# One nanobody, one target, one mutation at a time

## The target and the starting design

Q: What is the target, and what is the binder?

A: The target is a CENP-V/GFA domain-containing protein from Gammaproteobacteria. The binder is a nanobody, a single antibody domain that usually reaches its target through three loops, CDR1, CDR2 and CDR3. Every structure and every binding outcome on this page comes out of a computer model; none was measured, and whether any of these designs really binds is unknown. Residues are numbered sequentially along each chain.

Target sequence: MVTGSCICNTIEFEVAGDDFEVVQCHCSKCRRITGSTADAMIVVPRNTLTWIKGLESISTYKSENGGGRSFCGNCGGPLPNEDGDVYWVPAGILNGDYKATVKAHIYVGSKLPWEEIGGSAPQYEENVT

Starting design: QVQLQESGGGLVQAGGSLRLSCAASGTSLEYSKTGWYRQAPGKEREFVAAISLFGSTKYADSVKGRFTISRDNAKNTVYLQMNSLKPEDTAVYYCAVKIYAGGGFGETEYWGQGTQVTVSS

The predicted pose of the binder on its target:
């Protein structure tokens, strides 16, 4: 079991396992919602994530096109997003030591021009957005 | 550039089988939501089957037990095995991919050109 939380610890969750897959999305919307070069997301099966506390404090932004992101209403920290049979977990909010492997970079055609993507994971251009 | 190429359609007698393939380039089907849809003449496009990142599957009620969706990650290809075909299954079958982008932001749907399946009685 690996735990995760927002920075203020109002909201906590746990995920089964100790070896995770990371997908990094470089699209412009992911860059804006994170304020970073990419959104680094751990993908897990929906039934492996359990909320421990603080669900009532979750705030959600929904875009015009139906997408959305969850944040802690107290500190603004990003939280896991349920998407059908999976959760997408912000990779930076898991606690402790765990194994993770970047498996793909997506929307690389939209990356910031000054970013150099490290590592050997496959890079997918997709359409520039 | 994302491209999807369907293949495997054709003419088959009722009770027969076909296997459709959807080969992708420019995206990873392993980390996308992939599905099959179909459209008969004069009707709206309808959902047939989908496969998720971890291999869980969904089917329209009309095809449950007869159709099986699967994915070969090494070939970046999704398949639809169609058994016990009925004249009602006659349609153009489309592969569609939704490339997930963090919480559904900017999810882009890509569609193949379609492959015709005709089931004669």
């Amino acid at each position: 079991m690996v735990t995760g939380s927002c920075i203020c610890n109002t909201i906590e969750f746990e995920v089964a396992g100790d070896d995770f897959e990371v997908v990094q999305c470089h699209c412009s919307k992911c860059r804006r919602i994170t304020g970073s070069t990419a959104d680094a997301m751990i993908v897990v099966p929906r039934n492996t994530l359990t909320w421990i506390k603080g669900l009532e404090s979750i705030s959600t932004y929904k875009s015009e096109n139906g997408g959305g992101r969850s944040f802690c209403g107290n500190c603004g920290g990003p939280l896991p997003n349920e998407d059908g049979d999976v959760y997408w977990v912000p990779a930076g909010i898991l606690n402790g030591d765990y194994k993770a492997t970047v498996k793909a970079h997506i929307y690389v055609g939209s990356k910031l021009p000054w970013e150099e993507i490290g590592g050997s994971a496959p890079q997918y251009e997709e359409n520039v957005t | 550039q994302v491209q999807l190429q369907e293949s495997g359609g054709g003419l088959v007698q009722a009770g027969g089988s076909l296997r459709l393939s959807c080969a992708a380039s420019g995206t990873s089907l392993e980390y996308s939501k992939t599905g099959w849809y179909r459209q008969a003449p004069g009707k709206e496009r309808e959902f047939v089957a989908a496969i998720s990142l971890f291999g869980s599957t969904k089917y329209a009620d009309s095809v449950k037990g007869r159709f099986t969706i699967s994915r070969d990650n090494a070939k970046n290809t999704v398949y639809l095995q169609m058994n016990s075909l009925k004249p009602e299954d006659t349609a153009v079958y489309y592969c569609a991919v939704k490339i997930y982008a963090g919480g559904g932001f900017g999810e882009t749907e890509y569609w193949g050109q379609g492959t015709q399946v005709t089931v004669s009685s």

Q: How does the starting design sit on the target?

A: All three loops take part. In CDR1, the binder's Thr27 hydrogen-bonds to the target's Glu126, Tyr31 hydrogen-bonds to Glu21, and Lys33 forms a salt bridge with Asp83. In CDR2, Leu53 and Phe54 lie against a nonpolar patch that includes the target's Val43 and Trp88, while Ser56 hydrogen-bonds to Asp85. In CDR3, Tyr100 meets Asp83 and Trp88, and Phe105 covers a broad area around Lys29, Ile33, Tyr61 and Arg69. Two spots look less comfortable: the binder's Glu30 lies near the target's Glu21, and its Glu107 near Asp83, each pairing negative with negative.

Q: How do the trials work?

A: Each trial applies one mutation, or several together, to the best design so far, called the incumbent. A variant predicted to bind better becomes the new incumbent; otherwise the incumbent stays.

## Trial 1: G26H

Q: Does G26H, at the start of CDR1, reduce the binder's affinity for the target?

A: Yes, it is predicted to reduce it, and the incumbent stays. Gly26 has only marginal contact with the target's Tyr124, Glu125 and Glu126. With His26 the model gives no placement it can stand behind, so there are no new contacts to explain the loss. One possibility is that a bulky ring is hard to fit where glycine had no side chain at all.

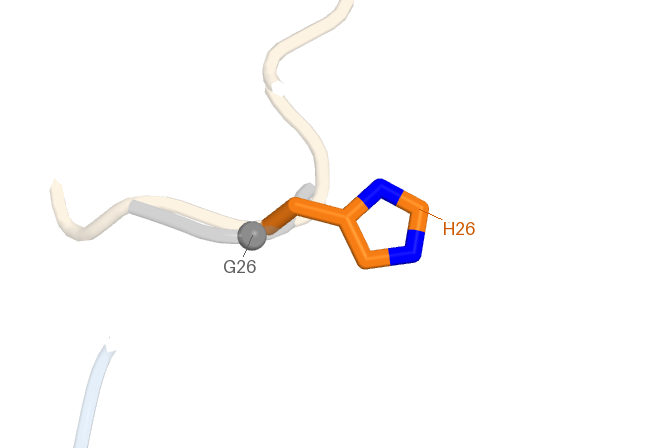
Close-up of G26H, with the old side chain in gray and the new one in orange; no target residue, which would be blue, is close enough to be drawn. The close-ups each come from a single predicted structure, whose polar contacts are dashed; the text counts only contacts that most of the models share.

## Trial 2: G104P

Q: Is the G104P variant, changed in the middle of CDR3, a stronger or weaker binder than the incumbent?

A: Neither; it is predicted to be about on par, so the incumbent stays. Gly104 only grazes the target's Gly67, and Pro104 makes no lasting contact. Nearby, the binder's Tyr100 picks up Ile106, while Gly103 loses a backbone-to-backbone hydrogen bond with Gly68 and Phe105 loses Ser63. Since Gly104 contributes little here, replacing it probably costs little.

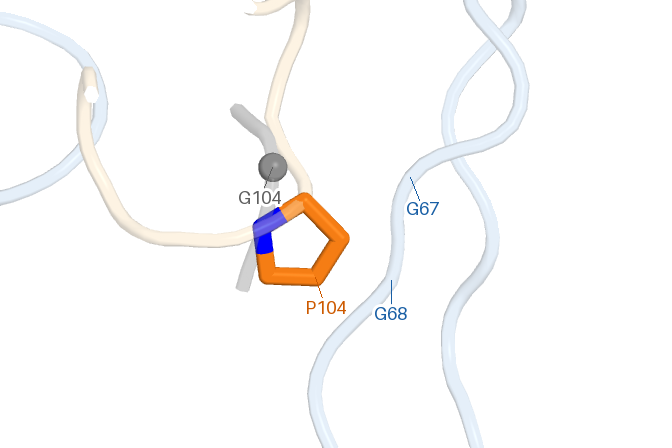
Close-up of G104P beside the target's Gly67 and Gly68.

## Trial 3: A101R + F105I + G106P

Q: State how the A101R + F105I + G106P substitution, all in CDR3, alters the interaction between the binder and the target.

A: The interaction is predicted to be enhanced, and this triple variant becomes the new incumbent. Ala101 touches only the target's Tyr107; Arg101 reaches Cys25, Cys27 and Cys30 as well, and its backbone hydrogen-bonds to Arg69. Position 105 gives ground, from Phe105's broad coverage to Ile105 resting on Lys29 and Cys30. Pro106 has only slight contact, as Gly106 did. The loop around them also changes: Gly104 now pairs backbone to backbone with the target's Gly66. The longer arginine side chain may help by covering more surface, but the three mutations arrive together and none can be credited alone.

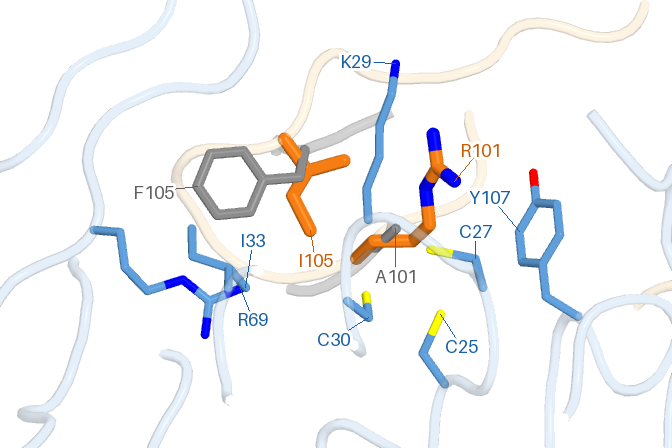
Close-up of A101R and F105I with the target's Cys25, Cys27, Lys29, Cys30, Ile33, Arg69 and Tyr107.

## Trial 4: G104P

Q: Characterise the effect of G104P, now made in the new incumbent, on binding to the target.

A: Unfavourable: binding is predicted to suffer badly, and the incumbent stays. The same mutation was neutral in the starting design, but there Gly104 had no hydrogen bond to lose. Here it pairs through its backbone with the target's Gly66, and the proline variant has no reliable pose. Proline lacks the backbone N-H that other residues can offer, which may be why this loop no longer tolerates it.

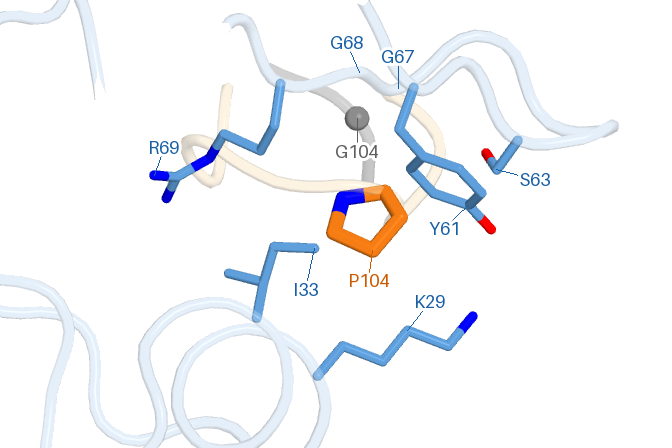
Close-up of G104P with the target's Lys29, Ile33, Tyr61, Ser63, Gly67, Gly68 and Arg69.

## Trial 5: I99V

Q: Real talk, is I99V, near the start of CDR3, bad news for binding?

A: No, good news: predicted binding rises, and I99V joins the incumbent. The contacts don't account for it well. Ile99 rests on the target's Tyr107 and Glu126, whereas the smaller Val99 merely skims them and Ile106. Around it, the binder's Arg101 gains a hydrogen bond to Thr129 but also comes near the like-charged Lys29, and Pro106 settles on Asn65. On the debit side, Leu53 loses Val43 and Arg101 loses Cys30. Any benefit may come through the neighbouring loop residues rather than from valine itself.

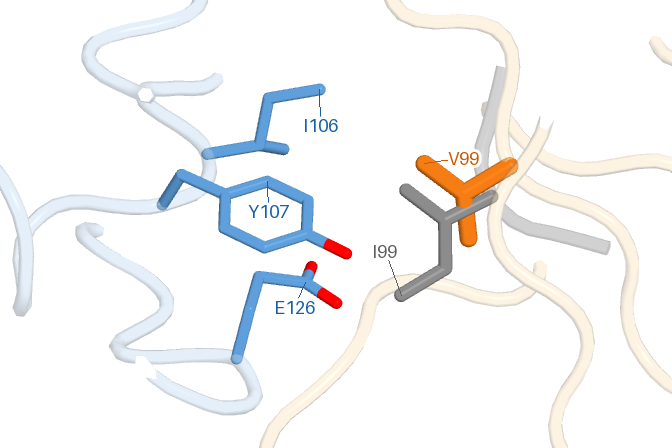
Close-up of I99V beside the target's Ile106, Tyr107 and Glu126.

## Trial 6: G104P

Q: Does G104P, made once more in the updated incumbent, reduce the binder's affinity for the target?

A: Yes, it is predicted to reduce it by a large margin, so the incumbent is unchanged. Gly104 holds the target through backbone hydrogen bonds to Ser63 and Gly66. Pro104 keeps the first and loses the second, even as its ring gains contact with Ile33, Tyr61 and Arg69. The binder's Arg101 also lets go of Cys25. As before, the missing N-H is a plausible cause, and the added nonpolar contact does not make up for it.

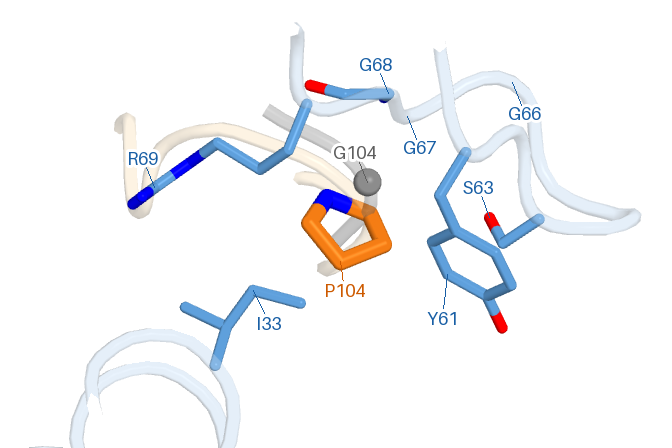
Close-up of G104P with the target's Ile33, Tyr61, Ser63, Gly66, Gly67, Gly68 and Arg69.

## Trial 7: F54L

Q: Is the F54L variant, changed in CDR2, a stronger or weaker binder than the incumbent?

A: Neither; the prediction puts it about level, and the incumbent stays. Phe54 lies against the target's Val43, Val44, Pro45 and Val86. Leu54 keeps Pro45 and Val86, adds Asp85 and gives up the two other valines. Both side chains are nonpolar, which probably suits this patch well enough either way.

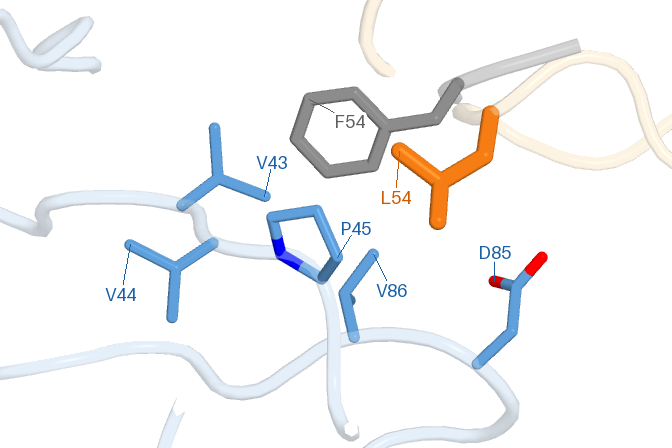
Close-up of F54L with the target's Val43, Val44, Pro45, Asp85 and Val86.

## Trial 8: F54L + I105F + P106D

Q: State how the F54L + I105F + P106D substitution, spanning CDR2 and CDR3, alters the interaction between the binder and the target.

A: The interaction is predicted to be greatly diminished, and the incumbent stays. Locally the new contacts look attractive: Phe105 spreads over Lys29, Ile33, Tyr61, Ser63, Gly68 and Arg69, and Asp106 forms a salt bridge with the target's Lys29 and a hydrogen bond to Asn65. Elsewhere, however, the binder's Lys33 loses its salt bridge with Asp83, and Val2 loses a backbone hydrogen bond to Asn127. Those losses may outweigh the gains. F54L alone was neutral, so suspicion falls on the CDR3 pair or on the combination, without separating them.

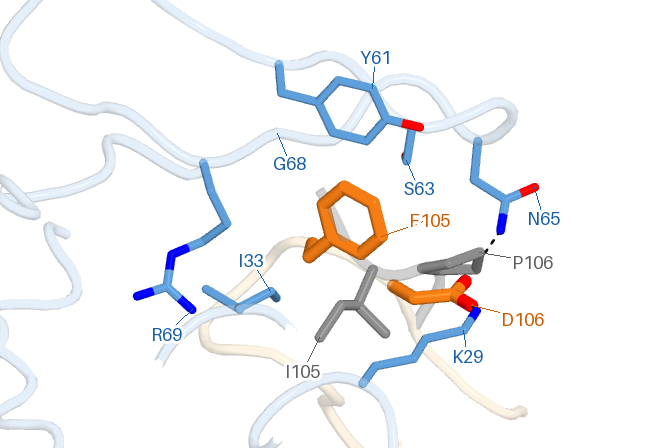
Close-up of I105F and P106D with the target's Lys29, Ile33, Tyr61, Ser63, Asn65, Gly68 and Arg69.

## Trial 9: G26T + I105F + T108V

Q: Characterise the effect of G26T + I105F + T108V, in CDR1 and CDR3, on binding to the target.

A: Unfavourable: binding is predicted to suffer heavily, leaving the incumbent in place. Gly26 pairs backbone to backbone with the target's Glu126, and Thr26 does not. Thr108 hydrogen-bonds to the target's Tyr107; Val108, which has no hydroxyl, barely reaches it. Phe105 keeps Lys29 and Cys30 and adds Ile33. The lost hydrogen bonds are a reasonable suspect, though the trial cannot say which mutation does the damage.

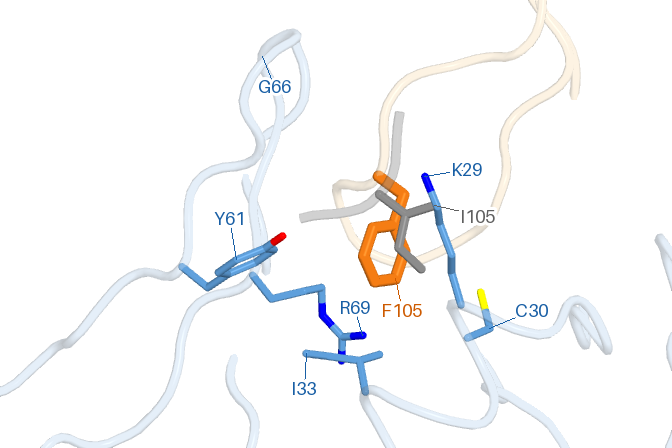
Close-up of I105F with the target's Lys29, Cys30, Ile33, Tyr61, Gly66 and Arg69.

## Trial 10: G26S + Y100L + R101E

Q: Real talk, is G26S + Y100L + R101E, in CDR1 and CDR3, bad news for binding?

A: Yes, binding is predicted to suffer severely, and the incumbent stays. Ser26 keeps the backbone pairing with the target's Glu126. Tyr100 spans Met41, Asp83 and Trp88, while Leu100 holds only Trp88. Arg101 touches Cys25, Cys27 and Tyr107 and hydrogen-bonds to Thr129; Glu101 keeps just Tyr107, though it gains a salt bridge with Lys29. That opposite-charge pairing evidently isn't enough, perhaps because the shorter side chain covers less of the target. The three mutations remain tangled together.

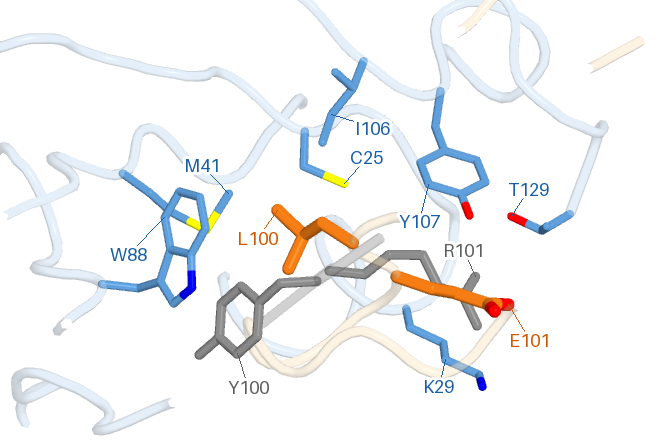
Close-up of Y100L and R101E with the target's Cys25, Lys29, Met41, Trp88, Ile106, Tyr107 and Thr129.

## Trial 11: T27P

Q: Does T27P, in CDR1, reduce the binder's affinity for the target?

A: Yes, a large reduction is predicted, so the incumbent holds. Thr27 hydrogen-bonds to the target's Glu126. Proline has no hydroxyl to replace that bond, and Pro27 rests on Asn127 instead. The whole pose shifts: Gly26 loses its backbone pairing with Glu126, and Val2 loses both Glu126 and Asn127. Losing the threonine's polar group may be what loosens this edge.

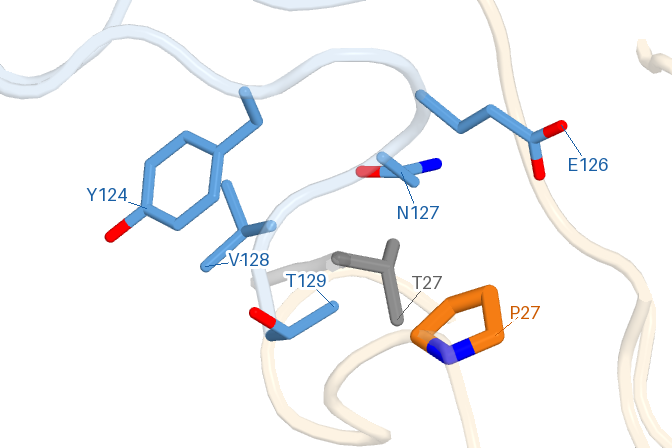
Close-up of T27P with the target's Tyr124, Glu126, Asn127, Val128 and Thr129.

## Trial 12: S28F

Q: Is the S28F variant, also changed in CDR1, a stronger or weaker binder than the incumbent?

A: Weaker, by a wide margin in the prediction, and the incumbent stays. Ser28 sits against the target's Tyr124. Phe28 touches Ala104, Tyr124 and Val128, and the pose moves with it. New bonds form, including a salt bridge from the binder's Glu30 to Lys103, but Val2 and Gly26 lose their hold on Glu126 and Asn127. A large aromatic ring is probably too big for a place that suits a small serine.

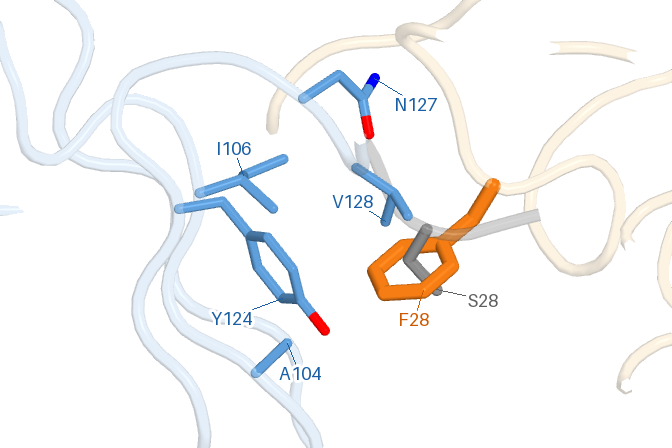
Close-up of S28F with the target's Ala104, Ile106, Tyr124, Asn127 and Val128.

## Trial 13: F54W + S56T + G103S

Q: State how the F54W + S56T + G103S substitution, in CDR2 and CDR3, alters the interaction between the binder and the target.

A: The interaction is predicted to be strongly diminished; the incumbent stays. In the incumbent, Phe54 fills the valine and proline patch, Ser56 hydrogen-bonds to the target's Asp85, and the backbone of Gly103 hydrogen-bonds to Arg69. The variant has no dependable pose, so its contacts cannot be read, and nothing shows which mutation is to blame. Added bulk at all three positions is one possible factor.

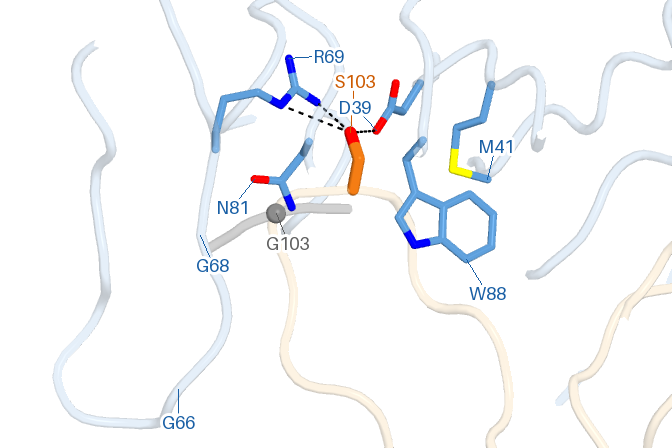
Close-up of G103S with the target's Asp39, Met41, Gly66, Gly68, Arg69, Asn81 and Trp88.

## Trial 14: K33Y

Q: Characterise the effect of K33Y, at the end of CDR1, on binding to the target.

A: Unfavourable: a large loss of binding is predicted, and the incumbent is kept. Lys33 makes a salt bridge with the target's Asp83. Tyrosine is normally uncharged and cannot replace it, and the model finds no trustworthy position for Tyr33. Losing the positive charge beside an acidic residue is the likeliest reason.

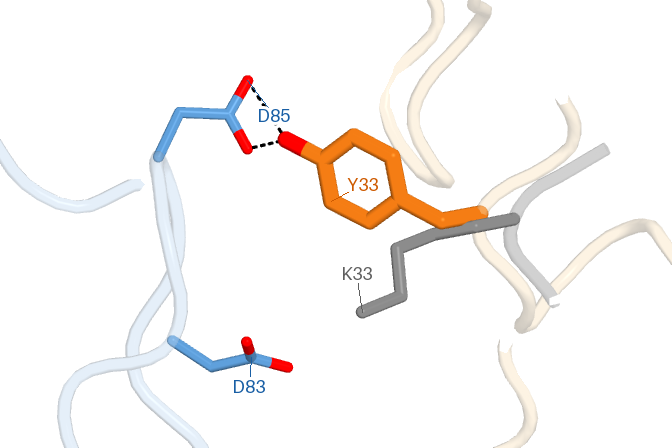
Close-up of K33Y beside the target's Asp83 and Asp85.

## Trial 15: L53I

Q: Real talk, is L53I, in CDR2, bad news for binding?

A: No, good news: binding is predicted to improve, and L53I enters the incumbent. Leu53 rests on the target's Trp88; Ile53 touches both Trp88 and Val43, and the binder's Tyr31 reaches Val43 too. The two side chains are equally large and equally nonpolar, so the gain probably comes from a better fit to this greasy patch.

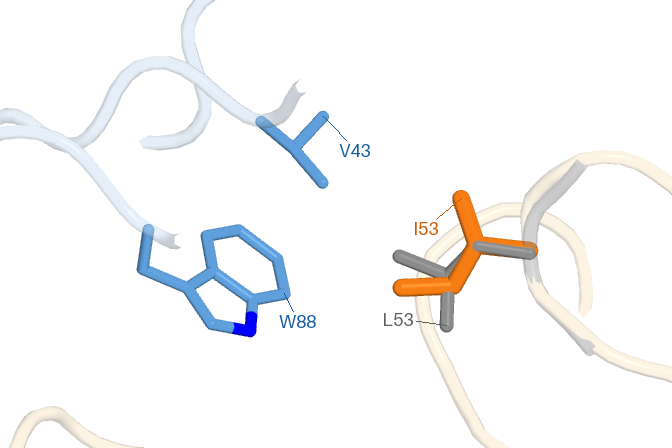
Close-up of L53I beside the target's Val43 and Trp88.

## Trial 16: G104L

Q: Does G104L, in CDR3, reduce the binder's affinity for the target?

A: Yes, the prediction is a reduction, and the incumbent stays. Gly104 by now only brushes its neighbours, whereas Leu104 sits firmly on the target's Lys29, Cys30, Ile33 and Arg69. Yet Tyr100 loses Met41 and Ile105 loses Cys30. The leucine may be crowding its neighbours, though the contacts gained and lost don't settle the matter.

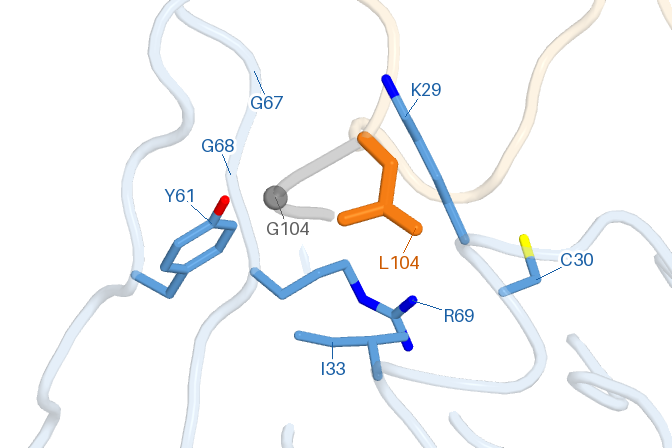
Close-up of G104L with the target's Lys29, Cys30, Ile33, Tyr61, Gly67, Gly68 and Arg69.

## Trial 17: S28K + G104R + I105T

Q: Is the S28K + G104R + I105T variant, changed in CDR1 and CDR3, a stronger or weaker binder than the incumbent?

A: Weaker, and by a large predicted margin, so the incumbent stays. It loses any confident placement, leaving no new contacts to read. In the incumbent, Ser28 touches the target's Tyr124, Gly104 skirts Arg69 and its surroundings, and Ile105 rests on Lys29, Cys30 and Ile33. Arg104 would bring positive charge close to a positive arginine, which may contribute, but the mutations cannot be told apart.

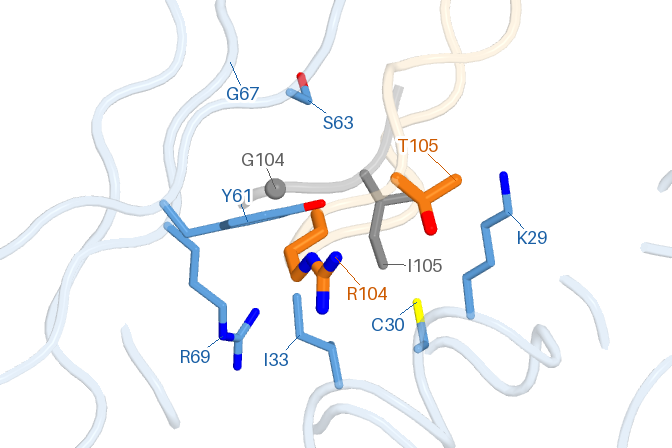
Close-up of G104R and I105T, laid onto the earlier design's pose, with the target's Lys29, Cys30, Ile33, Tyr61, Ser63, Gly67 and Arg69.

## Trial 18: Y100F

Q: State how the Y100F substitution, in CDR3, alters the interaction between the binder and the target.

A: It leaves the interaction about unaltered, according to the prediction, and the incumbent stays. Tyr100 and Phe100 touch the same target residues, Met41, Asp83 and Trp88. The aromatic ring probably does most of the work here, with the hydroxyl adding little.

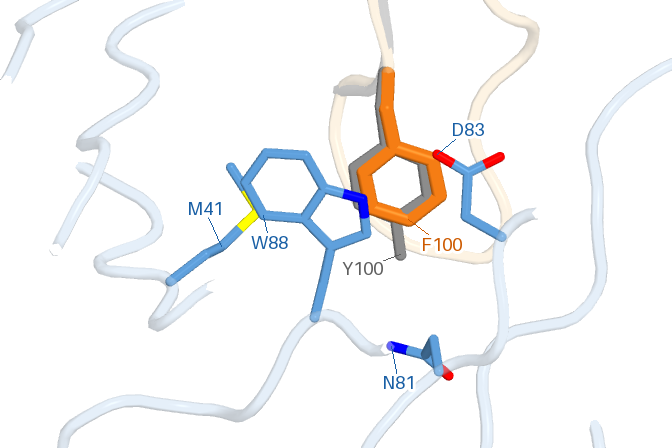
Close-up of Y100F with the target's Met41, Asn81, Asp83 and Trp88.

## The final design

Q: Which design comes out best?

A: The incumbent set by L53I. It carries L53I, I99V, A101R, F105I and G106P, and is predicted to bind far better than the starting design, with a confidently modelled interface.

Final design: QVQLQESGGGLVQAGGSLRLSCAASGTSLEYSKTGWYRQAPGKEREFVAAISIFGSTKYADSVKGRFTISRDNAKNTVYLQMNSLKPEDTAVYYCAVKVYRGGGIPETEYWGQGTQVTVSS

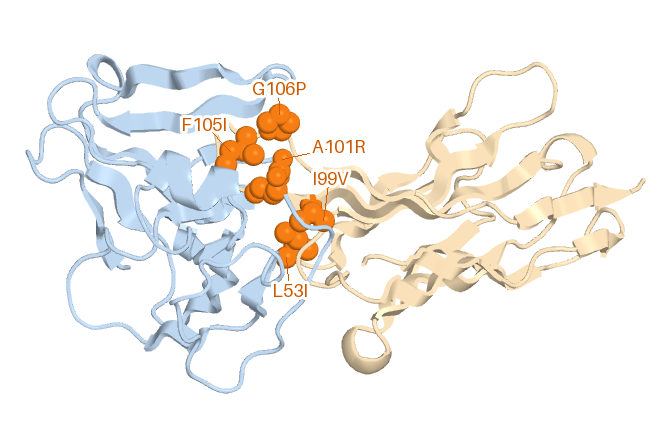
The whole final complex, with the target in pale blue, the binder in pale orange, and the side chains that differ from the start as orange spheres.

## What this target wants from a binder

Q: Which positions carry the interface, and what does each need?

A: In CDR1, the predictions favor keeping Lys33, whose positive charge answers the target's Asp83, and Thr27, whose hydrogen bond holds Glu126. They favor small residues at 26 and 28, beside the target's Tyr124 to Asn127 stretch. In CDR2, position 53 does best with isoleucine against Val43 and Trp88, and position 54 accepts phenylalanine or leucine. Ser56, bonded to Asp85, was changed only in company, so its own weight is unknown.

In CDR3, an aromatic residue at 100 suits Met41, Asp83 and Trp88, with or without the hydroxyl. Valine is preferred to isoleucine at 99, for reasons the contacts leave unclear. Arg101, Ile105 and Pro106 work well as a set, though their separate shares are unresolved.

Q: What is best avoided?

A: Above all, the predictions disfavor replacing Gly104 once that set is in place: proline and leucine each hurt on their own. They also disfavor proline at 27, an aromatic at 28 and the loss of charge at 33. Variants with Phe105 restored, or with Glu101, did poorly too, but always alongside other mutations, so those warnings are tentative. The broader lesson is that added contacts do not guarantee better predicted binding: several variants gain local contact and still lose ground when hydrogen bonds or salt bridges elsewhere give way.